# A nanobody against a Flavobacteriaceae transcription elongation factor

The starting design was a nanobody modelled across the helices and strands of its target, a transcription elongation factor from Flavobacteriaceae. All structures and changes in binding described here were computed, not measured.

Target sequence: MTTKKLLLQACKDNVEKRITDYRNEMALLAEAIENNDKESEDGDGGNGKLLNDIEKNAGYLNEALKTRDFLAQINPNSTHTTAALGSIVKTETIVFYLSTSVGQIEIENEIYYAISLQSPIGMLLKGKSKTDSFTFNDKKYTVVDIL

Starting nanobody: QVQLQESGGGLVQAGGSLRLSCAASGGTFSINVMAWFRQAPGKAREFAAGIDIPLDDTDYEDSVKGRFTISRDNAKNTMYLQMNSLKPEDTAVYYCAALKGSPDLSSLLEFLVDYWGKGTQVTVSS

Predicted structure:
Amino acid sequence: MTTKKLLLQACKDNVEKRITDYRNEMALLAEAIENNDKESEDGDGGNGKLLNDIEKNAGYLNEALKTRDFLAQINPNSTHTTAALGSIVKTETIVFYLSTSVGQIEIENEIYYAISLQSPIGMLLKGKSKTDSFTFNDKKYTVVDIL
Amino acid sequence: QVQLQESGGGLVQAGGSLRLSCAASGGTFSINVMAWFRQAPGKAREFAAGIDIPLDDTDYEDSVKGRFTISRDNAKNTMYLQMNSLKPEDTAVYYCAALKGSPDLSSLLEFLVDYWGKGTQVTVSS
Repeated sequence: MTTKKLLLQACKDNVEKRITDYRNEMALLAEAIENNDKESEDGDGGNGKLLNDIEKNAGYLNEALKTRDFLAQINPNSTHTTAALGSIVKTETIVFYLSTSVGQIEIENEIYYAISLQSPIGMLLKGKSKTDSFTFNDKKYTVVDIL
Repeated sequence: QVQLQESGGGLVQAGGSLRLSCAASGGTFSINVMAWFRQAPGKAREFAAGIDIPLDDTDYEDSVKGRFTISRDNAKNTMYLQMNSLKPEDTAVYYCAALKGSPDLSSLLEFLVDYWGKGTQVTVSS
């Protein structure tokens, strides 16, 4: 499996774990509501906070589902000469994968950082080519390869 | 766009306590992680404490573990950092940070941050 396929799968696995975690949290909150109803005969039993927490988690879940759909559209077989969605951008110090903001991914003892093109550093990387440079937080980065 | 405003910094004697606050506004459902970074004089901005907003999980840099506590107010979009047993080496500008992605808290680096506050100075005298 190519490095790009492994990186994309790691991003997909990250968002699937988030989806599972949000669904599990919502299930725990729903169970807590059910238990309060069993222990109280006169209404919700103070369920207002629990229902509000479920609604907040549903919002986070919805955003995670959008991210999953976004990742499904990335082609891991494409090659790149400029920094764009789905590319690997190697600098002298850090190797970026432009997809979503997953952060650190280790593939065969090599460290990659998955970032979004919408992040501050992603916006600086967009459209860069080999030998281009940019400055982020007072540190200069030079692009040594794009894949 | 998300905006972050820190408060609560100041001067305190070693052994003392401070509580930092960070109020977030604008599009906060897109924020999965909030964190405190700090920048000591002449040093890089480094992770201090972080919280996964939906799951309420926390993590801390080793040198502050047990002394600092990160928390949030569910009714407000506000994160707090309670700093106890302060030491002179805790002197730094403390920055509130917000991340749209969901990286592991143990691997937070400054280039993963989507939004920064302006920072609040914490000075611990000996």

Numbering runs sequentially along each chain and follows no antibody scheme. CDR1 and CDR2 faced the helices, where the binder's Phe29, Asn32, Pro54 and Leu55 gathered around target Tyr22 and Tyr60, and its Asp52 formed a salt bridge with target Arg18. CDR3 covered the strands, placing Phe111 in a hydrophobic pocket made of target Ile94, Phe96, Tyr113, Ile121 and Phe136.

## CDR3, the pocket and its surroundings

The first mutant, Pro54→Met/Phe111→Ile, replaced that pocket residue and a CDR2 proline lying against target Tyr22 and Tyr60. It ranked about level with the start, which remained the best design so far. Ile111 reached all the pocket residues but Phe96, while Met54 met target Arg18, Asp21 and Tyr22. An aliphatic side chain seemed acceptable in the pocket, though the methionine may have offset a loss.

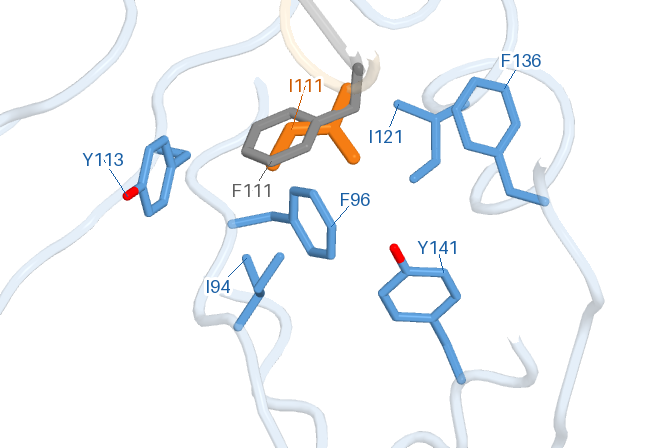
Phe111→Ile among target Ile94, Phe96, Tyr113, Ile121 and Phe136, with the old side chain gray, the new one orange and target residues blue. Here and below, any dashes link polar atoms that lie close in one sampled model; the text follows the consensus of the predictions, so the two can differ.

Ser102→Gly/Glu110→Arg changed a serine that touched target Arg18 and paired backbones with target Ser101, plus a glutamate hydrogen-bonded to target Asn137. The mutant scored far below the start. It could not be placed reliably, so either extra loop flexibility or the reversed charge might have been responsible.

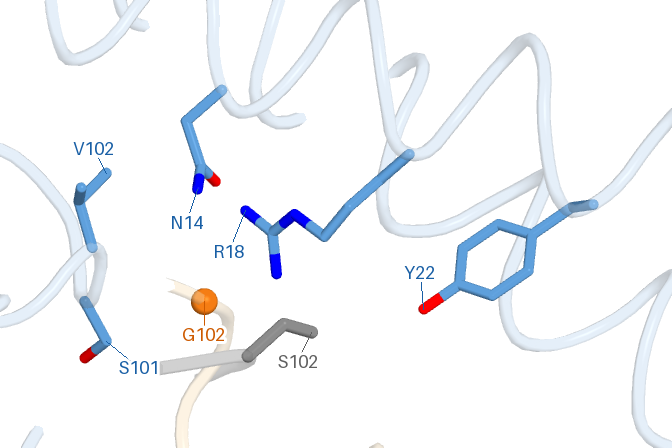
Ser102→Gly near target Arg18, Ser101 and Val102.

Ser102→Tyr/Leu112→Gly enlarged the same serine and removed a leucine resting on target Gly103. Binding was predicted to be far weaker. With no trustworthy pose, crowding by the tyrosine could not be separated from loss of the leucine.

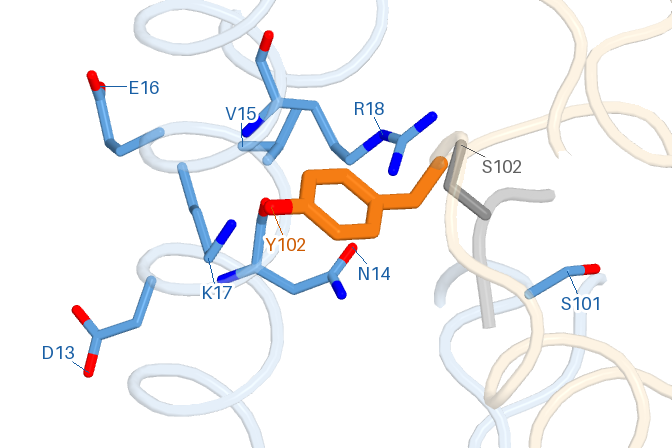
Ser102→Tyr overlaid on the starting pose, near target Asn14, Arg18 and Ser101.

Phe111→Thr altered the pocket residue alone. It ranked far lower than the start. Threonine still touched target Phe96, Ile121 and Phe136 but lost Ile94 and Tyr113. Smaller and more polar than isoleucine, it probably left the pocket underfilled and put a hydroxyl in greasy surroundings.

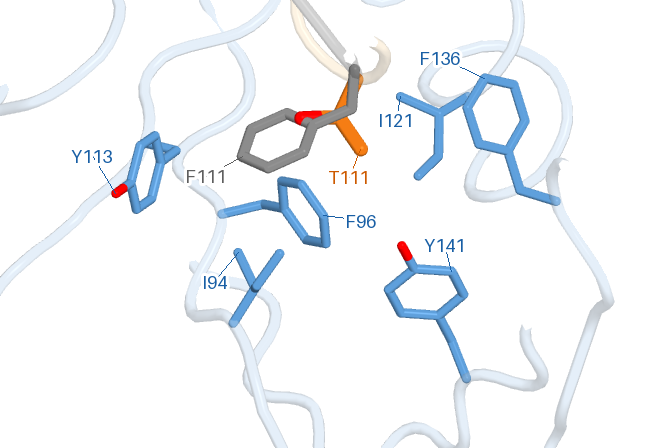
Phe111→Thr among target Ile94, Phe96, Tyr113, Ile121 and Phe136.

Ser102→Met returned to the serine beside target Arg18 and Ser101. The swap was predicted to be neutral. Methionine kept both contacts and added a backbone hydrogen bond to target Asn14, suggesting room for a flexible side chain but little reward.

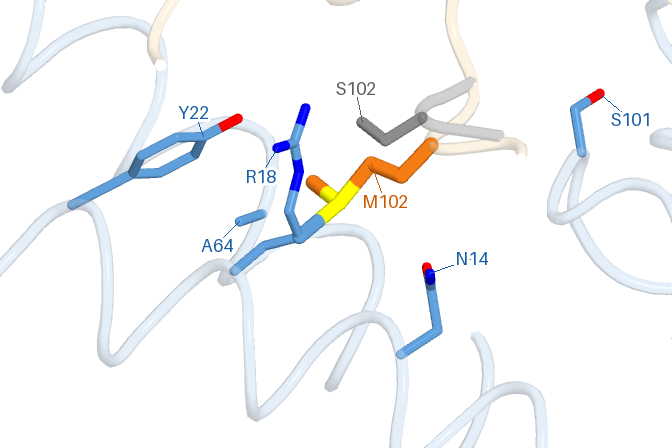
Ser102→Met beside target Asn14, Arg18 and Ser101.

Gly101→Thr added a side chain where the binder only grazed target Ser101. This mutant scored below the start. Threonine packed against that serine, and contacts shifted elsewhere, with framework Asn74 losing its hydrogen bond to target Lys56. A branched residue may have strained the loop, although the contacts did not settle the cause.

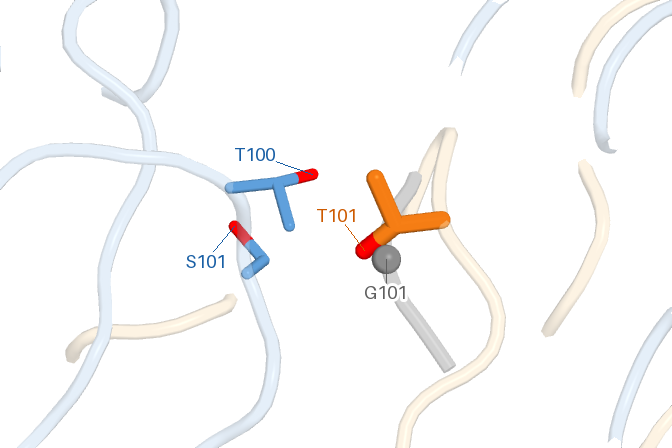
Gly101→Thr next to target Thr100 and Ser101.

Glu110→Arg/Asp114→Asn removed two binder acids, one bonded to target Asn137 and the other brushing target Ser119 and Pro120. The pair was predicted to be strongly deleterious, and no dependable pose emerged. Both mutants carrying Arg110 had now fared badly, perhaps through repulsion from nearby target Lys139, but neither isolated that swap.

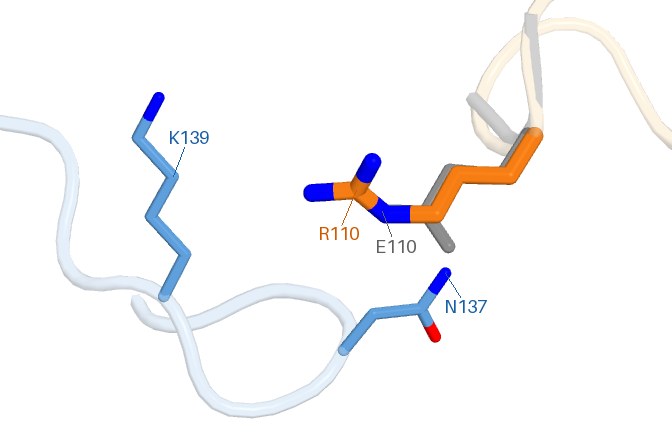
Glu110→Arg overlaid on the starting pose, with target Asn137 and Lys139.

## CDR1 on the helices and CDR3 on the strands

Thr28→Ile/Phe29→Trp/Ser102→Gln/Pro103→Gln spanned two loops. In CDR1, Thr28 skimmed target Tyr60 and Phe29 lay against target Lys56 and Tyr60. In CDR3, Ser102 met target Arg18 and Ser101, and Pro103 lightly touched target residues 101 to 103. The mutant ranked alongside the start. Trp29 added target Gly59 and Gln103 settled on target Gly103, but the binder lost its Asp52 salt bridge and the backbone pairing at position 102. Gains and losses may have cancelled.

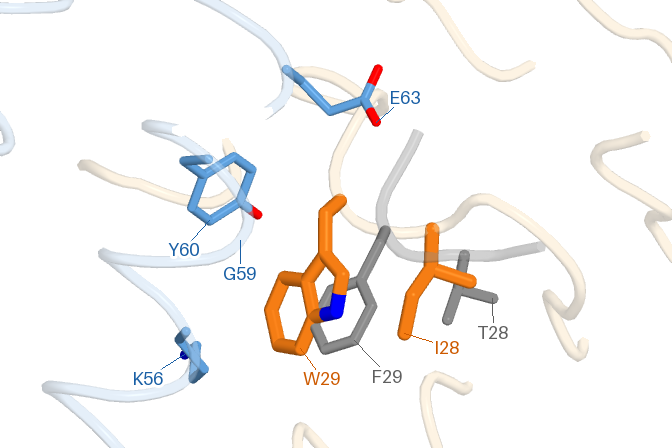
Thr28→Ile/Phe29→Trp near target Lys56, Gly59, Tyr60 and Glu63.

Ser102→Gly/Phe111→Gly stripped the side chains facing target Arg18 and the pocket. It was predicted to bind far more weakly, and its position on the target was uncertain. Given the result with Thr111, an emptied pocket was the likeliest cause.

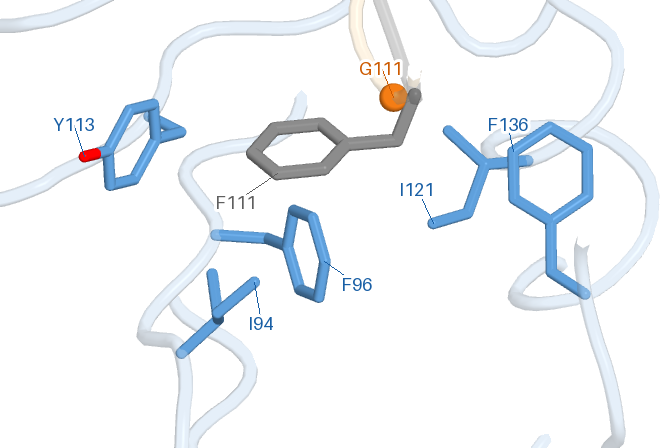
Phe111→Gly among target Ile94, Phe96, Tyr113, Ile121 and Phe136.

Asp114→Gln replaced only the acid at the edge of target Ser119 and Pro120. It ranked lower than the start, even though glutamine made closer contact with Ser119. Since Asn114 had also appeared in a lower-ranking mutant, the negative charge may have mattered more than the packing.

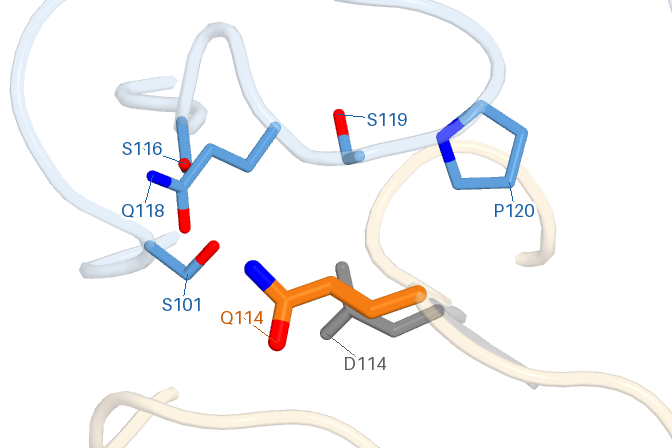
Asp114→Gln beside target Gln118, Ser119 and Pro120.

Leu112→Lys put a positive charge where leucine had leaned on target Gly103. The mutant scored far below the start and gave no reliable pose. Lysine's charge may have been unwelcome so close to the pocket, but there were no contacts to confirm this.

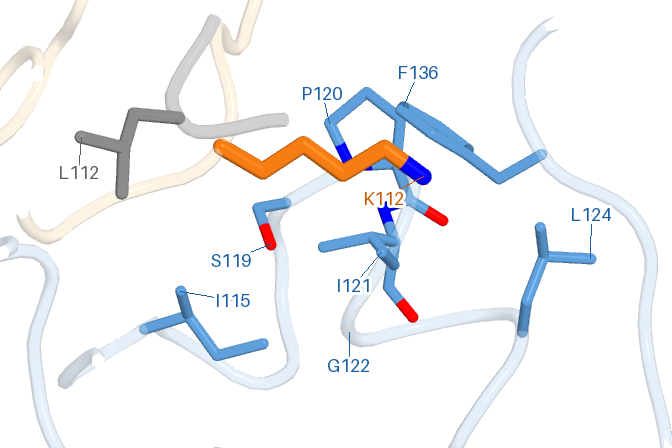
Leu112→Lys overlaid on the starting pose, near target Ile115, Pro120, Ile121 and Phe136.

Asn32→Leu/Ser107→Thr exchanged a CDR1 asparagine hydrogen-bonded to target Tyr22 and a CDR3 serine just reaching target Gln104. It ranked higher than the start and became the best design so far. Leu32 now lay against target Tyr60, and Thr107 against Gln104. Leucine suits an aromatic face and threonine offers an extra methyl group, so either swap could have helped.

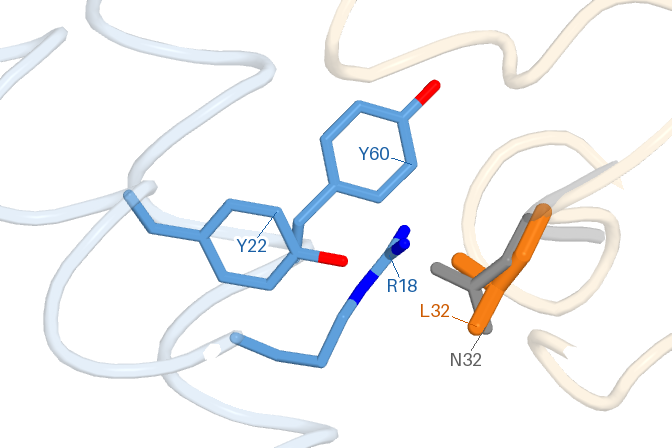
Asn32→Leu with target Arg18, Tyr22 and Tyr60.

## CDR3 beside target Val102 and Tyr113

On that new background, Asp104→Leu replaced an acid in glancing contact with target Val102. The swap was predicted to be beneficial and was carried forward. Leucine touched the valine just as lightly, so the contacts did not explain the gain. Shedding a charge near a nonpolar residue was one possibility.

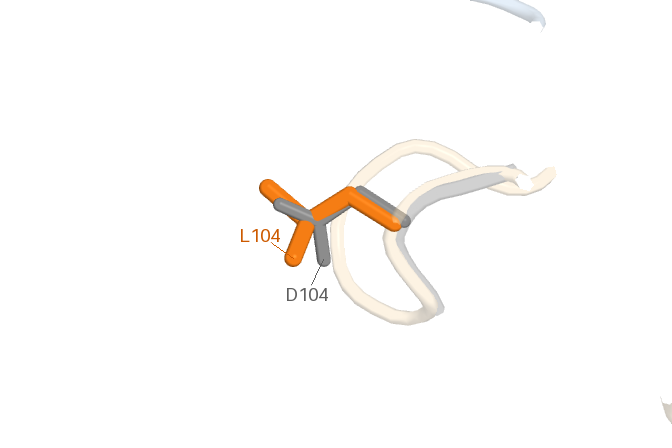
Asp104→Leu, with no target residue close enough to be drawn.

Leu109→Arg changed a leucine resting against target Tyr113. It scored level with the best design so far and was not kept. Arginine retained the packing and hydrogen-bonded to the tyrosine, but sat near the like charge of target Lys139, while binder Ser102 lost its backbone pairing with target Ser101. These effects plausibly balanced.

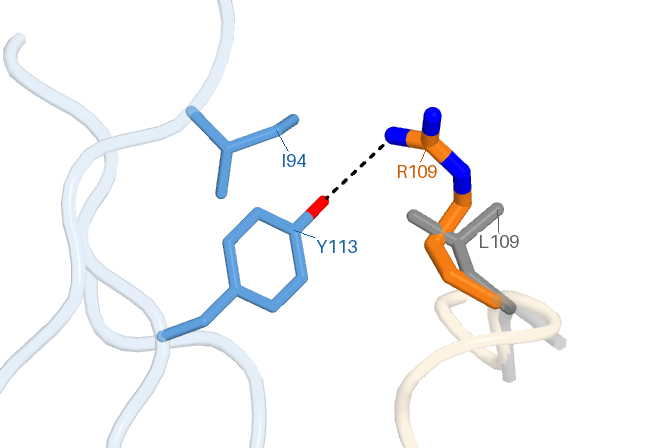
Leu109→Arg beside target Ile94 and Tyr113.

Phe29→Ser/Gly101→Ser/Leu109→Arg/Leu112→Glu combined that swap with three others. By this stage binder Phe29 only brushed target Tyr60, and Gly101 grazed target Ser101. Both leucines lay against target Tyr113, with Leu112 also on target Gly103. The mutant was predicted to bind more tightly than the best design so far, and all four swaps were kept.

Arg109 and Glu112 both stayed against Tyr113, while the new serines made little or no contact. Binder Ser102 traded its backbone pairing for a hydrogen bond to target Arg18, Leu104 paired backbones with target Val102, and Thr107 gained a backbone hydrogen bond to target Tyr113. Binder Glu110 no longer packed against target Asn137. CDR3 seemed to have reseated itself, though no single swap could take the credit.

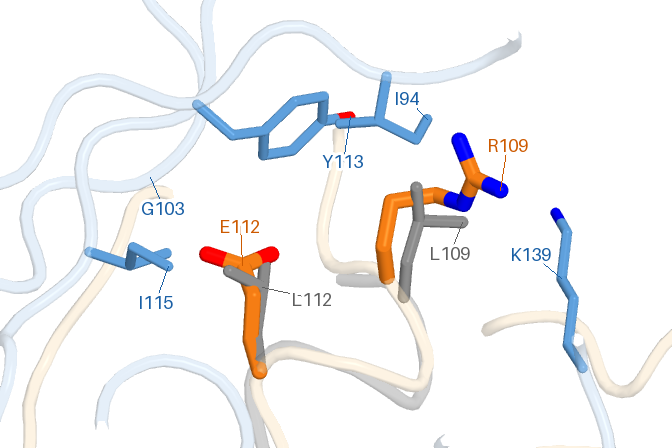
Leu109→Arg/Leu112→Glu near target Gly103, Tyr113 and Lys139.

## The whole interface

That last mutant was the best overall and ranked far higher than the start, with a confidently predicted interface. It carried Phe29→Ser/Asn32→Leu/Gly101→Ser/Asp104→Leu/Ser107→Thr/Leu109→Arg/Leu112→Glu.

Final nanobody: QVQLQESGGGLVQAGGSLRLSCAASGGTSSILVMAWFRQAPGKAREFAAGIDIPLDDTDYEDSVKGRFTISRDNAKNTMYLQMNSLKPEDTAVYYCAALKSSPLLSTLREFEVDYWGKGTQVTVSS

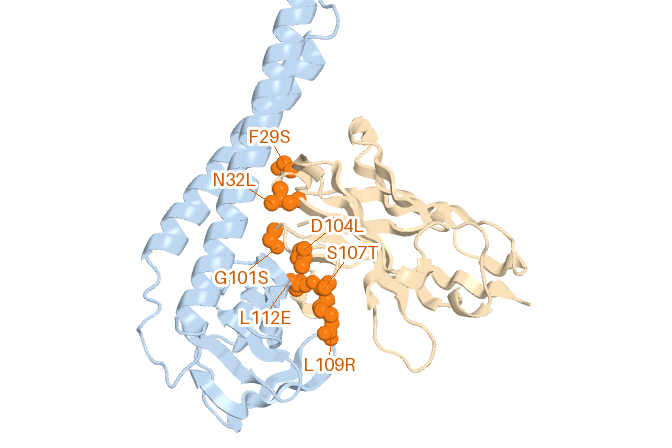
The final complex, with the target pale blue, the binder pale orange and side chains that differ from the start as orange spheres.

The predictions favored a large hydrophobic side chain at binder position 111, with phenylalanine reaching the whole pocket. Along the strands they favored leucine over aspartate at 104 and, as parts of combined swaps, Thr107 on target Gln104 and Arg109 and Glu112 on target Tyr113. On the helices, the preferred design covered target Tyr22 and Tyr60 with nonpolar Leu32, Pro54 and Leu55, and held target Arg18 with acidic Asp52 and polar Ser102.

The predictions argued against a small or polar residue at binder position 111, lysine at 112, threonine at 101 and giving up the acid at 114. Arginine at 110, glycine at 112 and glycine or tyrosine at 102 also looked unfavorable, though each appeared only alongside another swap.